The binding site on this target posed a mixed chemical problem. Charged side chains of both signs lay close to nonpolar ones, and the chain of the target offered polar backbone groups between them. A binder therefore had to match charge, fill greasy surface and satisfy hydrogen bonds within one small footprint. The target was the ribosomal-protein-serine N-acetyltransferase of Staphylococcus, of which the sequence studied may be a single domain. The binder was a nanobody, a single antibody domain that reaches its target mainly through three variable loops, CDR1, CDR2 and CDR3. Every structure and every binding effect described here was computed, and none was measured.

Target sequence: MIGVIGLHYIDLTNKKTSIGYYLAENFQGKGIMTQCTDALIYYIYEELDINRIEIRMSTNNVRSRTILERLGFTQEGILRSNERIQGQFSDSYVYSFVKSRVL

Starting nanobody sequence: QVQLQESGGGLVQAGGSLRLSCAASGSISDIVAMGWYRQAPGKQRELLASINRFGGTRYADSVKDRFTISRDNAKNTVYLQINSLKPEDTAVYYCNSLAIISPDDDKDYWGQGTQVTVSS

The two are predicted to dock like this:
């Protein structure tokens, strides 16, 4: 399994969505995260009326964190012991991109 | 590939402002984000601001109230407005672009840098 991208929620009333990423350890650091994130932002801009995109990712994804920041996402916090991944508890970063703050 | 040309650096008094420019040329359709970094002598290069191709921006906490990144798509140029400058902002400022060059690969392109010197 290379990875999973999942929707946590879409909230049309508040115009926000939350997405989770998981990449297998041997596929981290490739351009996959960059392409997937860029494609999701494109889709949200062109096809959906969404203002806020939240991304949750395991703290084990160090390189993917840097890519999110370069793509304009801001870290909002860390969810302690948010998931169990392969039998181990893992913290999650929370990143967001907010369209309404674009000038 | 992608070529980046910075301009707008120089010497400025503390409290002053500069606008840095970064013009992109070449394979610009591959670019998914651009950003500004700086590096002071003896320190690591730090990301200050980034802008994605849809206009979304992110700022380092140290500069978020003083620096503004913007883009002119017609000129393929990214700007960094740097206000309320302090002597500790003295550094070489670098423009960067992140480009997708294949389905599994991305690449950084860097400008040569422009010096900003803030005097007291």
């Amino acid at each position: 399994m290379i990875g999973v991208i999942g929707l946590h929620y879409i909230d049309l009333t508040n115009k926000k969505t939350s997405i989770g990423y998981y990449l297998a350890e041997n596929f981290q650091g490739k351009g996959i995260m960059t392409q997937c994130t860029d494609a999701l932002i494109y889709y949200i801009y062109e096809e959906l009326d969404i203002n806020r995109i939240e991304i949750r990712m395991s703290t084990n994804n160090v390189r993917s964190r840097t890519i999110l920041e370069r793509l304009g996402f801001t870290q909002e916090g860390i969810l302690r012991s948010n998931e169990r991944i392969q039998g181990q508890f893992s913290d999650s970063y929370v990143y967001s991109f907010v369209k309404s703050r674009v000038l | 590939q992608v070529q980046l040309q910075e301009s707008g650096g120089g010497l400025v008094q503390a409290g002053g402002s500069l606008r840095l420019s970064c013009a992109a040329s070449g394979s610009i359709s591959d670019i998914v984000a651009m950003g500004w970094y700086r590096q002071a002598p003896g320190k690591q290069r730090e990301l200050l601001a980034s802008i994605n191709r849809f206009g979304g921006t992110r700022y380092a906490d140290s500069v978020k109230d003083r620096f503004t990144i913007s883009r002119d798509n017609a000129k393929n140029t990214v700007y960094l407005q740097i206000n309320s400058l302090k002597p500790e902002d003295t550094a070489v400022y670098y423009c960067n672009s992140l480009a997708i060059i294949s389905p599994d690969d991305d690449k950084d392109y860097w400008g040569q840098g422009t010096q900003v010197t803030v005097s007291s």

Residues were numbered sequentially along each chain, not by an antibody scheme. In the starting model, CDR3 of the binder lay against a target helix and the neighbouring Arg70. Leu98 and Ile100 of the binder packed on Thr34, with Leu98 also touching Arg70 and Ile100 touching Gln35. Asp106 hydrogen-bonded to Thr34, and Asp108 formed a salt bridge with Arg70, which also received hydrogen bonds from the binder's Tyr37 and Asn96. In CDR2, Arg53 paired with the target's Asp38, Phe54 sat among Ile41, Tyr42 and Tyr45, and Ser50 and Asn52 hydrogen-bonded to the target backbone from Glu69 to Leu71. Arg58 lay over Glu69, Gly72, Phe73 and Thr74. From CDR1, Val32 and Ala33 covered Leu71. This design was the first running best.

Trial 1 introduced L98D in CDR3. Carrying L98D, the binder was probably a much weaker binder than the running best, which was kept. Leu98 had packed on the target's Thr34 and Arg70, whereas the model with Asp98 gave no reliable placement from which new contacts could be read. The likely reason is the loss of a nonpolar side chain from a packed position, which the possible attraction between Asp and Arg70 did not offset.

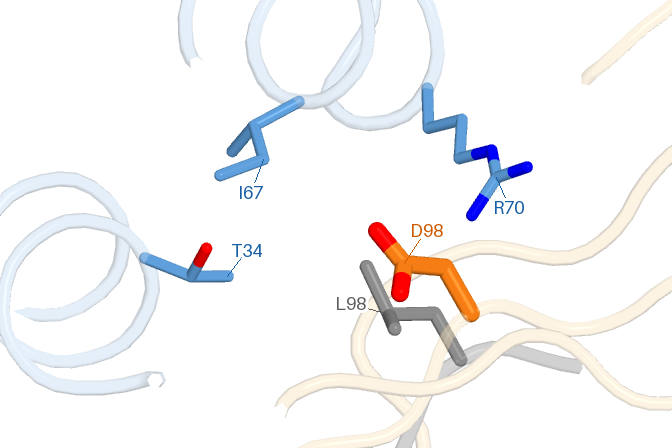
Close-up of L98D with the target's Thr34, Ile67 and Arg70; the old side chain is gray, the new one orange and the target residues blue. Throughout, dashed lines are the polar contacts of just the one model drawn; the description keeps to bonds found in a majority of the models.

Trial 2 introduced I100N, also in CDR3. In predicted binding, I100N against the running best gave the advantage to the running best, which was retained. Ile100 had packed on the target's Thr34 and Gln35; the position of Asn100 could not be modelled with confidence. Asn is more polar than Ile, and probably repaid less of the cost of burying it there.

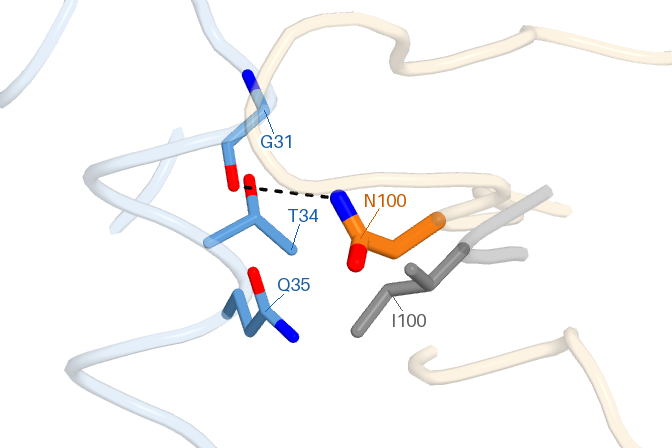
Close-up of I100N with the target's Gly31, Thr34 and Gln35.

Trial 3 introduced D104S, further along CDR3. With D104S applied, contact with the target was expected to persist at about the same strength, and the running best was left unchanged. Asp104 had made only marginal contact with Lys30, Gly31, Ile32 and Gln35 of the target. Ser104 shared a backbone-to-backbone hydrogen bond with Gly31, but this addition brought no clear predicted benefit, and the contacts do not show why.

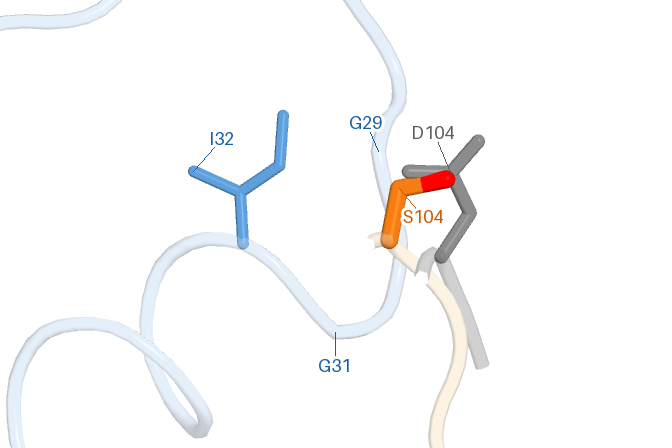
Close-up of D104S with the target's Gly29, Gly31 and Ile32.

Trial 4 introduced D106R in CDR3. Once D106R was introduced, the binder was predicted to become a weaker binder, and the mutation was not carried forward. Asp106 had packed on the target's Gly31 and hydrogen-bonded to Thr34, while Arg106 had no dependable modelled position. The mutation replaced a compact negative side chain with a long positive one beside the target's Lys30, so both size and charge may have counted against it.

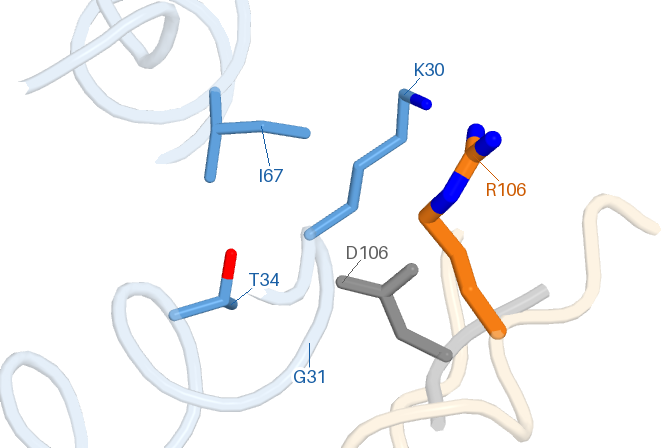
Close-up of D106R with the target's Lys30, Gly31, Thr34 and Ile67.

Trial 5 introduced D104G, at the position already tried as Ser. The consequence of D104G for predicted complex formation with the target was a gain, and the variant became the running best. In place of the slight contacts of Asp104, the backbone of Gly104 hydrogen-bonded to the target's Gln35, and the binder's Asp106 now packed on Thr34. Since D104S had also removed the negative charge without a clear gain, the small size and flexibility of Gly are the likelier explanation.

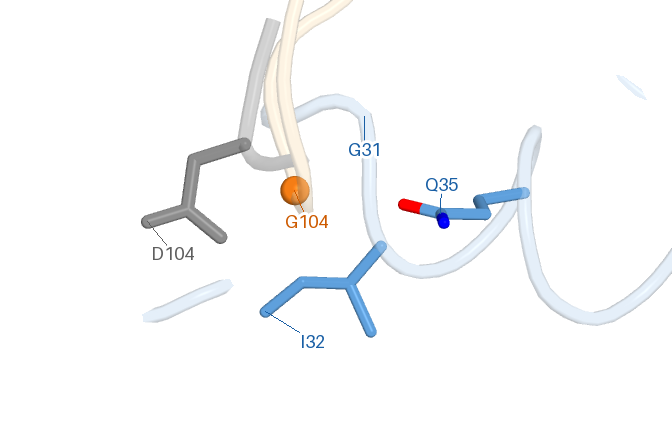
Close-up of D104G with the target's Gly31, Ile32 and Gln35.

Trial 6 introduced D108E near the end of CDR3. Carrying D108E, the binder was probably far weaker than the running best, which stood. Asp108 had formed a salt bridge with the target's Arg70; no trustworthy arrangement was obtained for Glu108. The charge was the same in both, so the extra length of Glu was probably what the site tolerated poorly.

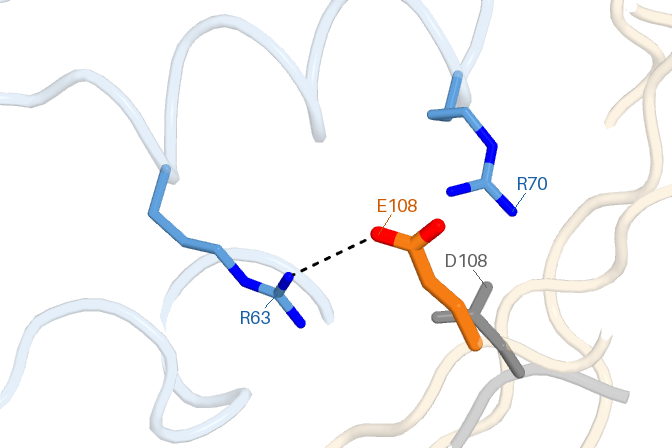
Close-up of D108E with the target's Arg63 and Arg70.

Trial 7 introduced R53G in CDR2. In predicted binding, R53G against the running best gave a large advantage to the running best, which was kept. Arg53 had held a salt bridge with the target's Asp38. Gly has no side chain with which to replace it, and the model offered no clear alternative placement. Loss of the positive charge opposite Asp38 is the simplest explanation.

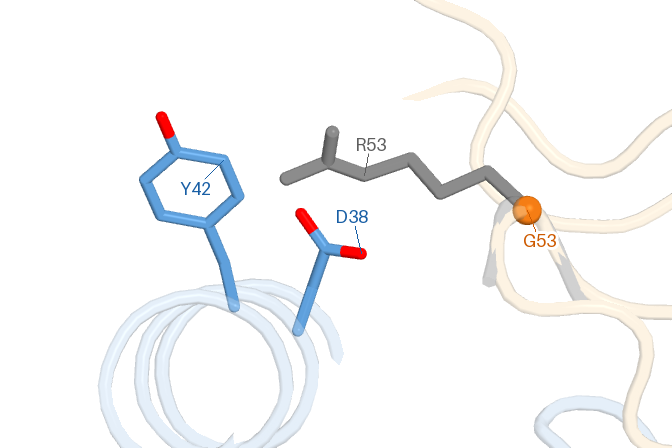
Close-up of R53G with the target's Asp38 and Tyr42.

Trial 8 introduced I100Y in CDR3. With I100Y applied, contact with the target was expected to weaken greatly, and the running best was unchanged. Ile100 had again packed on Thr34 and Gln35 of the target, and Tyr100 could not be placed with any assurance. Tyr is bulkier than Ile and carries a polar hydroxyl, so it probably fitted the space poorly.

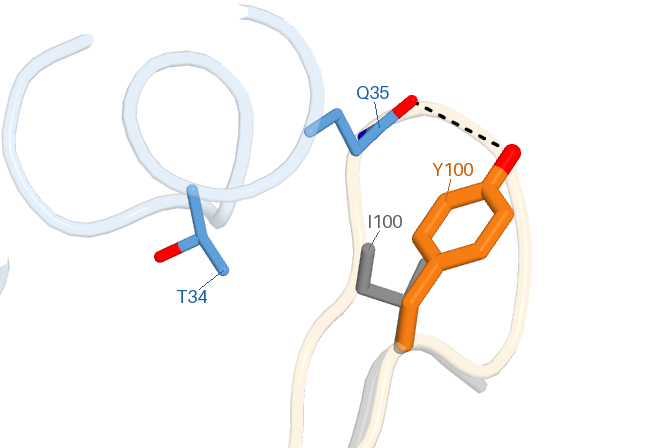
Close-up of I100Y with the target's Thr34 and Gln35.

Trial 9 introduced R53V in CDR2. Once R53V was introduced, the binder was predicted to become a much weaker binder, and the mutation was dropped. The salt bridge between the binder's Arg53 and the target's Asp38 was again the contact at stake, and no firm pose emerged for Val53. A nonpolar side chain could not have answered the charge of Asp38.

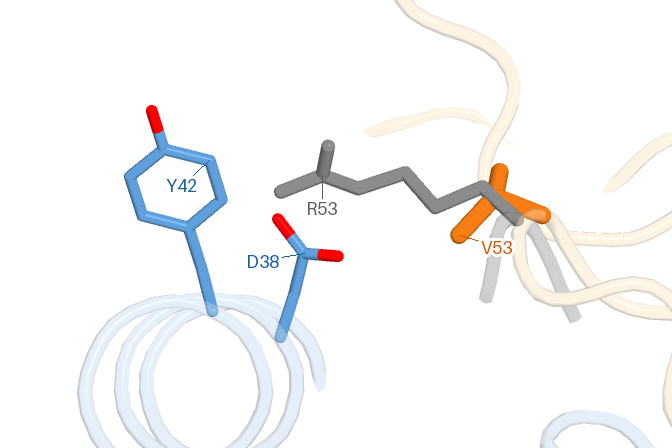
Close-up of R53V with the target's Asp38 and Tyr42.

Trial 10 introduced R53T at the same position. The consequence of R53T for predicted complex formation with the target was a large loss, so the running best was retained. Thr53, like the variants before it, had no well-supported position near Asp38. Thr is polar but uncharged, which suggests that polarity alone was no substitute for the positive charge of Arg.

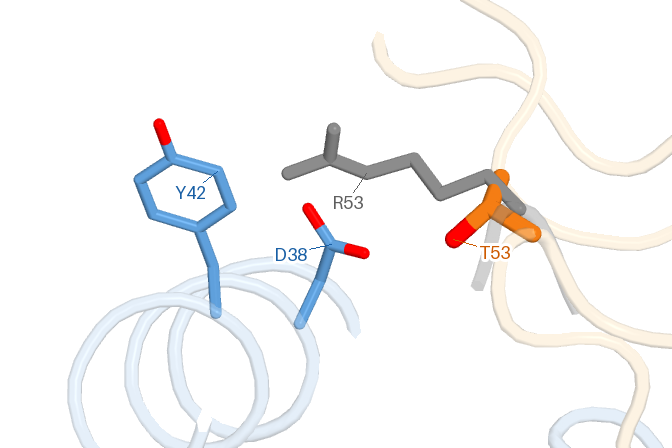
Close-up of R53T with the target's Asp38 and Tyr42.

Trial 11 introduced R53F, an aromatic replacement. Carrying R53F, the binder was probably a far weaker binder than the running best, which again stood. The salt bridge to the target's Asp38 had no counterpart, and the placement of Phe53 was too uncertain to interpret. Phe is large but uncharged, so bulk did not appear to compensate for the missing charge either.

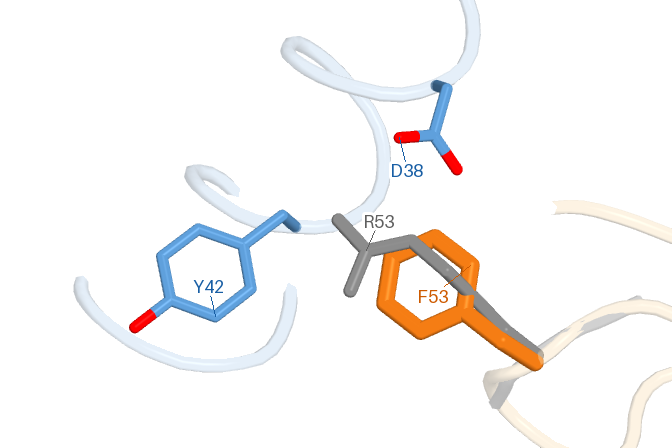
Close-up of R53F, laid onto the pose of the earlier design, with the target's Asp38 and Tyr42.

Trial 12 introduced D105L in CDR3. In predicted binding, D105L against the running best gave the advantage to the variant, which became the new running best with D104G retained. Both Asp105 and Leu105 touched the target only lightly, at Gly31. The contacts therefore do not explain the gain.

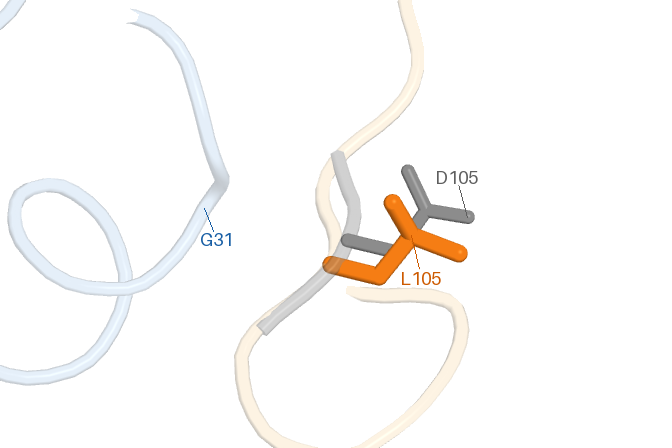
Close-up of D105L with the target's Gly31.

Trial 13 introduced V32D in CDR1. With V32D applied, contact with the target was expected to weaken greatly, and the mutation was not kept. Val32 had packed on the target's Asp38 and Leu71, and Asp32 had no credible modelled position. The mutation would have set a negative charge near Asp38 and removed a nonpolar partner from Leu71, either of which could account for the loss.

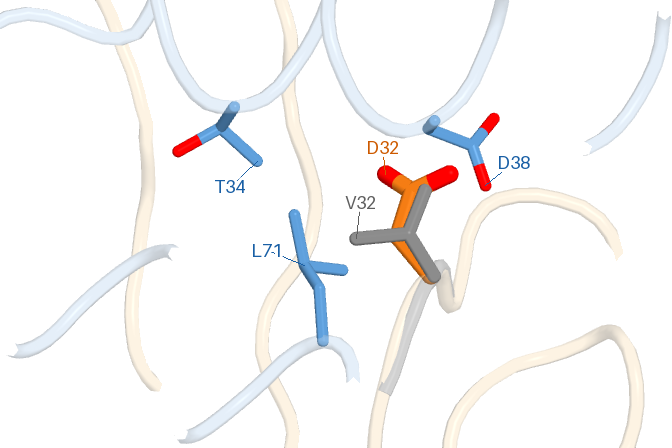
Close-up of V32D, laid onto the pose of the earlier design, with the target's Thr34, Asp38 and Leu71.

Trial 14 introduced R58N in CDR2. Once R58N was introduced, the binder was predicted to become a tighter binder, and the variant was carried forward with D104G and D105L. Arg58 had packed on Glu69 and Gly72 of the target. Asn58 kept both contacts, added Phe73, and its side chain hydrogen-bonded to the backbone of Phe73. Elsewhere in the binder, Ala33 gained packing on Leu71, Leu47 on Glu69 and Phe54 on Phe97, while Val32 lost its contact with Leu71. A shorter, neutral, polar side chain probably suited this stretch of backbone better than a long charged one.

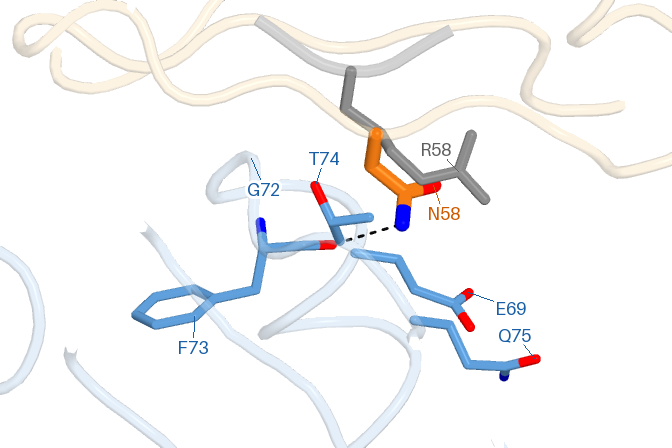
Close-up of R58N with the target's Glu69, Gly72, Phe73, Thr74 and Gln75.

Trial 15 introduced S102G in CDR3. The consequence of S102G for predicted complex formation with the target was no clear difference, and the running best was left as it was. Ser102 and Gly102 each made only a glancing contact with the target's Gln35. With so little contact to lose, the small change in side chain probably mattered little.

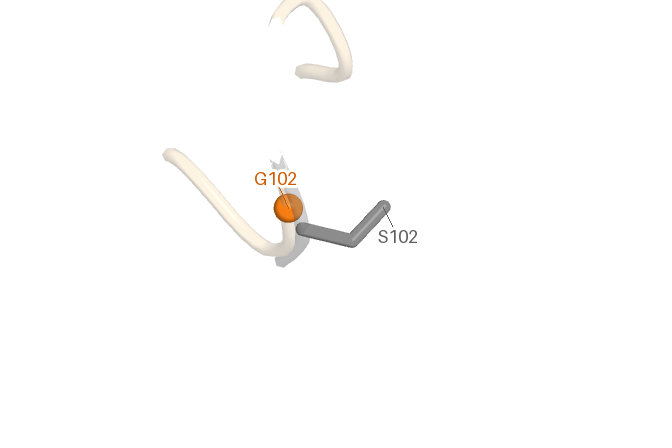
Close-up of S102G, with no target residue close enough to be drawn.

Trial 16 introduced D108K in CDR3. Carrying D108K, the binder was probably weaker than the running best, which was retained. The salt bridge between Asp108 and the target's Arg70 gave way to two positive charges in proximity. The hydrogen bonds from the binder's Tyr37 and Asn96 to Arg70 were lost, as was the packing of Leu98 on it. Repulsion between Lys108 and Arg70 is the likely cause.

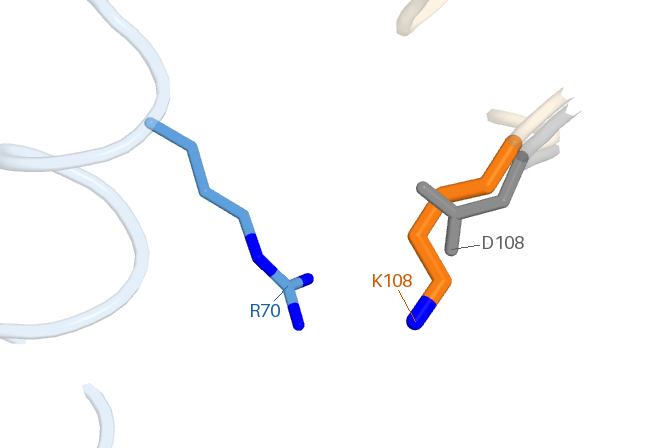
Close-up of D108K with the target's Arg70.

Trial 17 introduced N52M in CDR2. In predicted binding, N52M against the running best gave a large advantage to the running best, which was kept. The side chain of Asn52 had hydrogen-bonded to the backbone of the target's Leu71 and packed on that residue. Met52 still packed on Leu71 and added Ile41 and Phe97, but the hydrogen bond disappeared and the binder's Phe54 lost its contact with Phe97. The added nonpolar contact apparently did not repay the lost hydrogen bond.

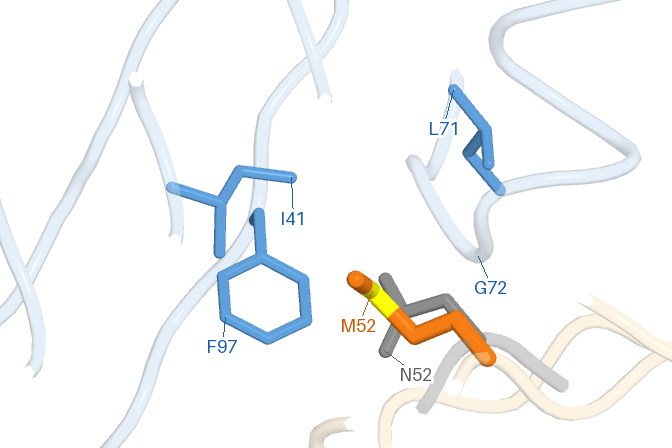
Close-up of N52M with the target's Ile41, Leu71, Gly72 and Phe97.

Trial 18 introduced D106N in CDR3. With D106N applied, contact with the target was expected to hold at about the same strength, and the running best did not change. In that design Asp106 packed on Lys30, Gly31 and Thr34, formed a salt bridge with Lys30 and hydrogen-bonded to Thr34. Asn106 lost the salt bridge but hydrogen-bonded to the backbone of Gly31 and to Gln35, and still packed on Thr34. The backbones of the binder's Ser102 and Leu105 also gained hydrogen bonds to Gln35, while Arg53 no longer packed on Asp38, nor Ile100 on Thr34. The new polar contacts may have roughly balanced the losses.

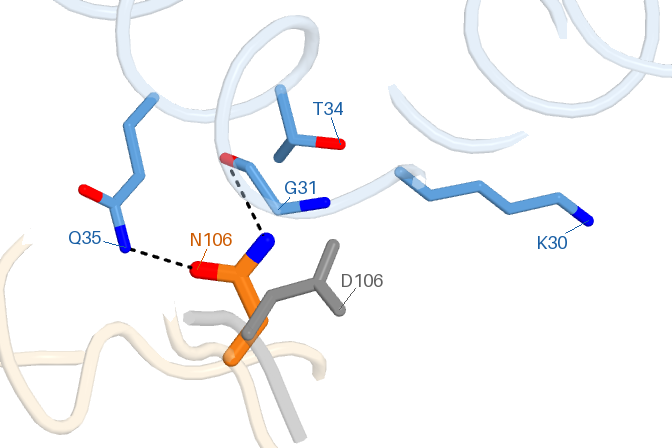
Close-up of D106N with the target's Lys30, Gly31, Thr34 and Gln35.

Trial 19 introduced L105E in CDR3. Once L105E was introduced, the binder was predicted to become neither a clearly tighter nor a clearly weaker binder, and the mutation was not adopted. Leu105 and Glu105 both touched the target's Gly31 only lightly. That slight contact is consistent with a tolerant position.

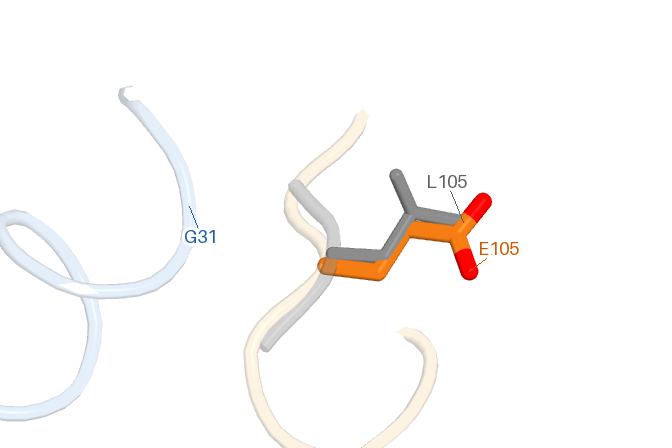
Close-up of L105E with the target's Gly31.

The best design overall was thus the variant from trial 14, which carried D104G, D105L and R58N. It was predicted to bind far better than the starting nanobody, although its modelled interface was only moderately confident.

Final nanobody sequence: QVQLQESGGGLVQAGGSLRLSCAASGSISDIVAMGWYRQAPGKQRELLASINRFGGTNYADSVKDRFTISRDNAKNTVYLQINSLKPEDTAVYYCNSLAIISPGLDKDYWGQGTQVTVSS

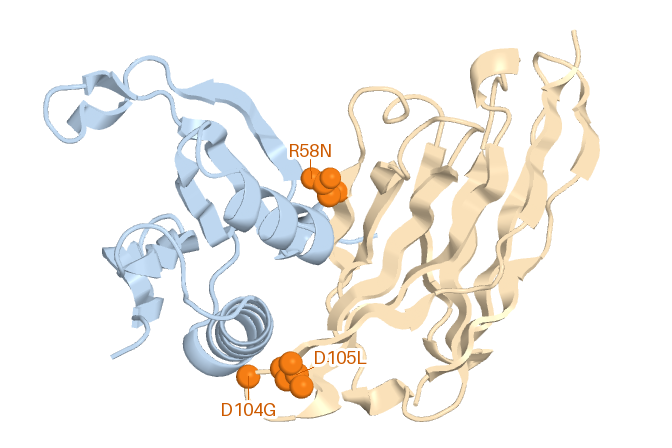
The whole final complex, with the target pale blue, the binder pale orange and the side chains that differ from the start shown as orange spheres.

Taken together, the predictions favored a binder that met each part of this site with a specific kind of side chain. Opposite the target's Asp38, position 53 called for the positive charge of Arg; small, nonpolar, polar and aromatic replacements were all predicted to be much worse. Opposite Arg70, position 108 called for a negative charge on a short side chain, since both the longer Glu and the positive Lys were disfavored. Position 106 accepted Asp or Asn near Lys30, Gly31 and Thr34, but not Arg.

The nonpolar positions were also selective. Leu98 and Ile100 in CDR3 and Val32 in CDR1 were each preferred to the polar or charged replacements tried, and at position 100 the larger Tyr failed as well. Along the target backbone from Leu71 to Phe73, compact polar side chains were favored: Asn52 over Met, and Asn58 over Arg. Gly at position 104 was preferred to Asp, whereas Ser there offered no clear advantage. Position 102 tolerated Ser or Gly. Leu at position 105 improved on Asp, but Glu later did about as well as Leu, so no firm rule about nonpolar character follows. The binder's Tyr37, Ser50, Phe54 and Asn96 also contributed contacts in the final model, but their importance was not tested by mutation.

The predictions therefore advised against removing the charges that face Asp38 and Arg70, placing like charges beside them, enlarging side chains in the packed part of CDR3, or trading a hydrogen bond to the target backbone for additional nonpolar contact.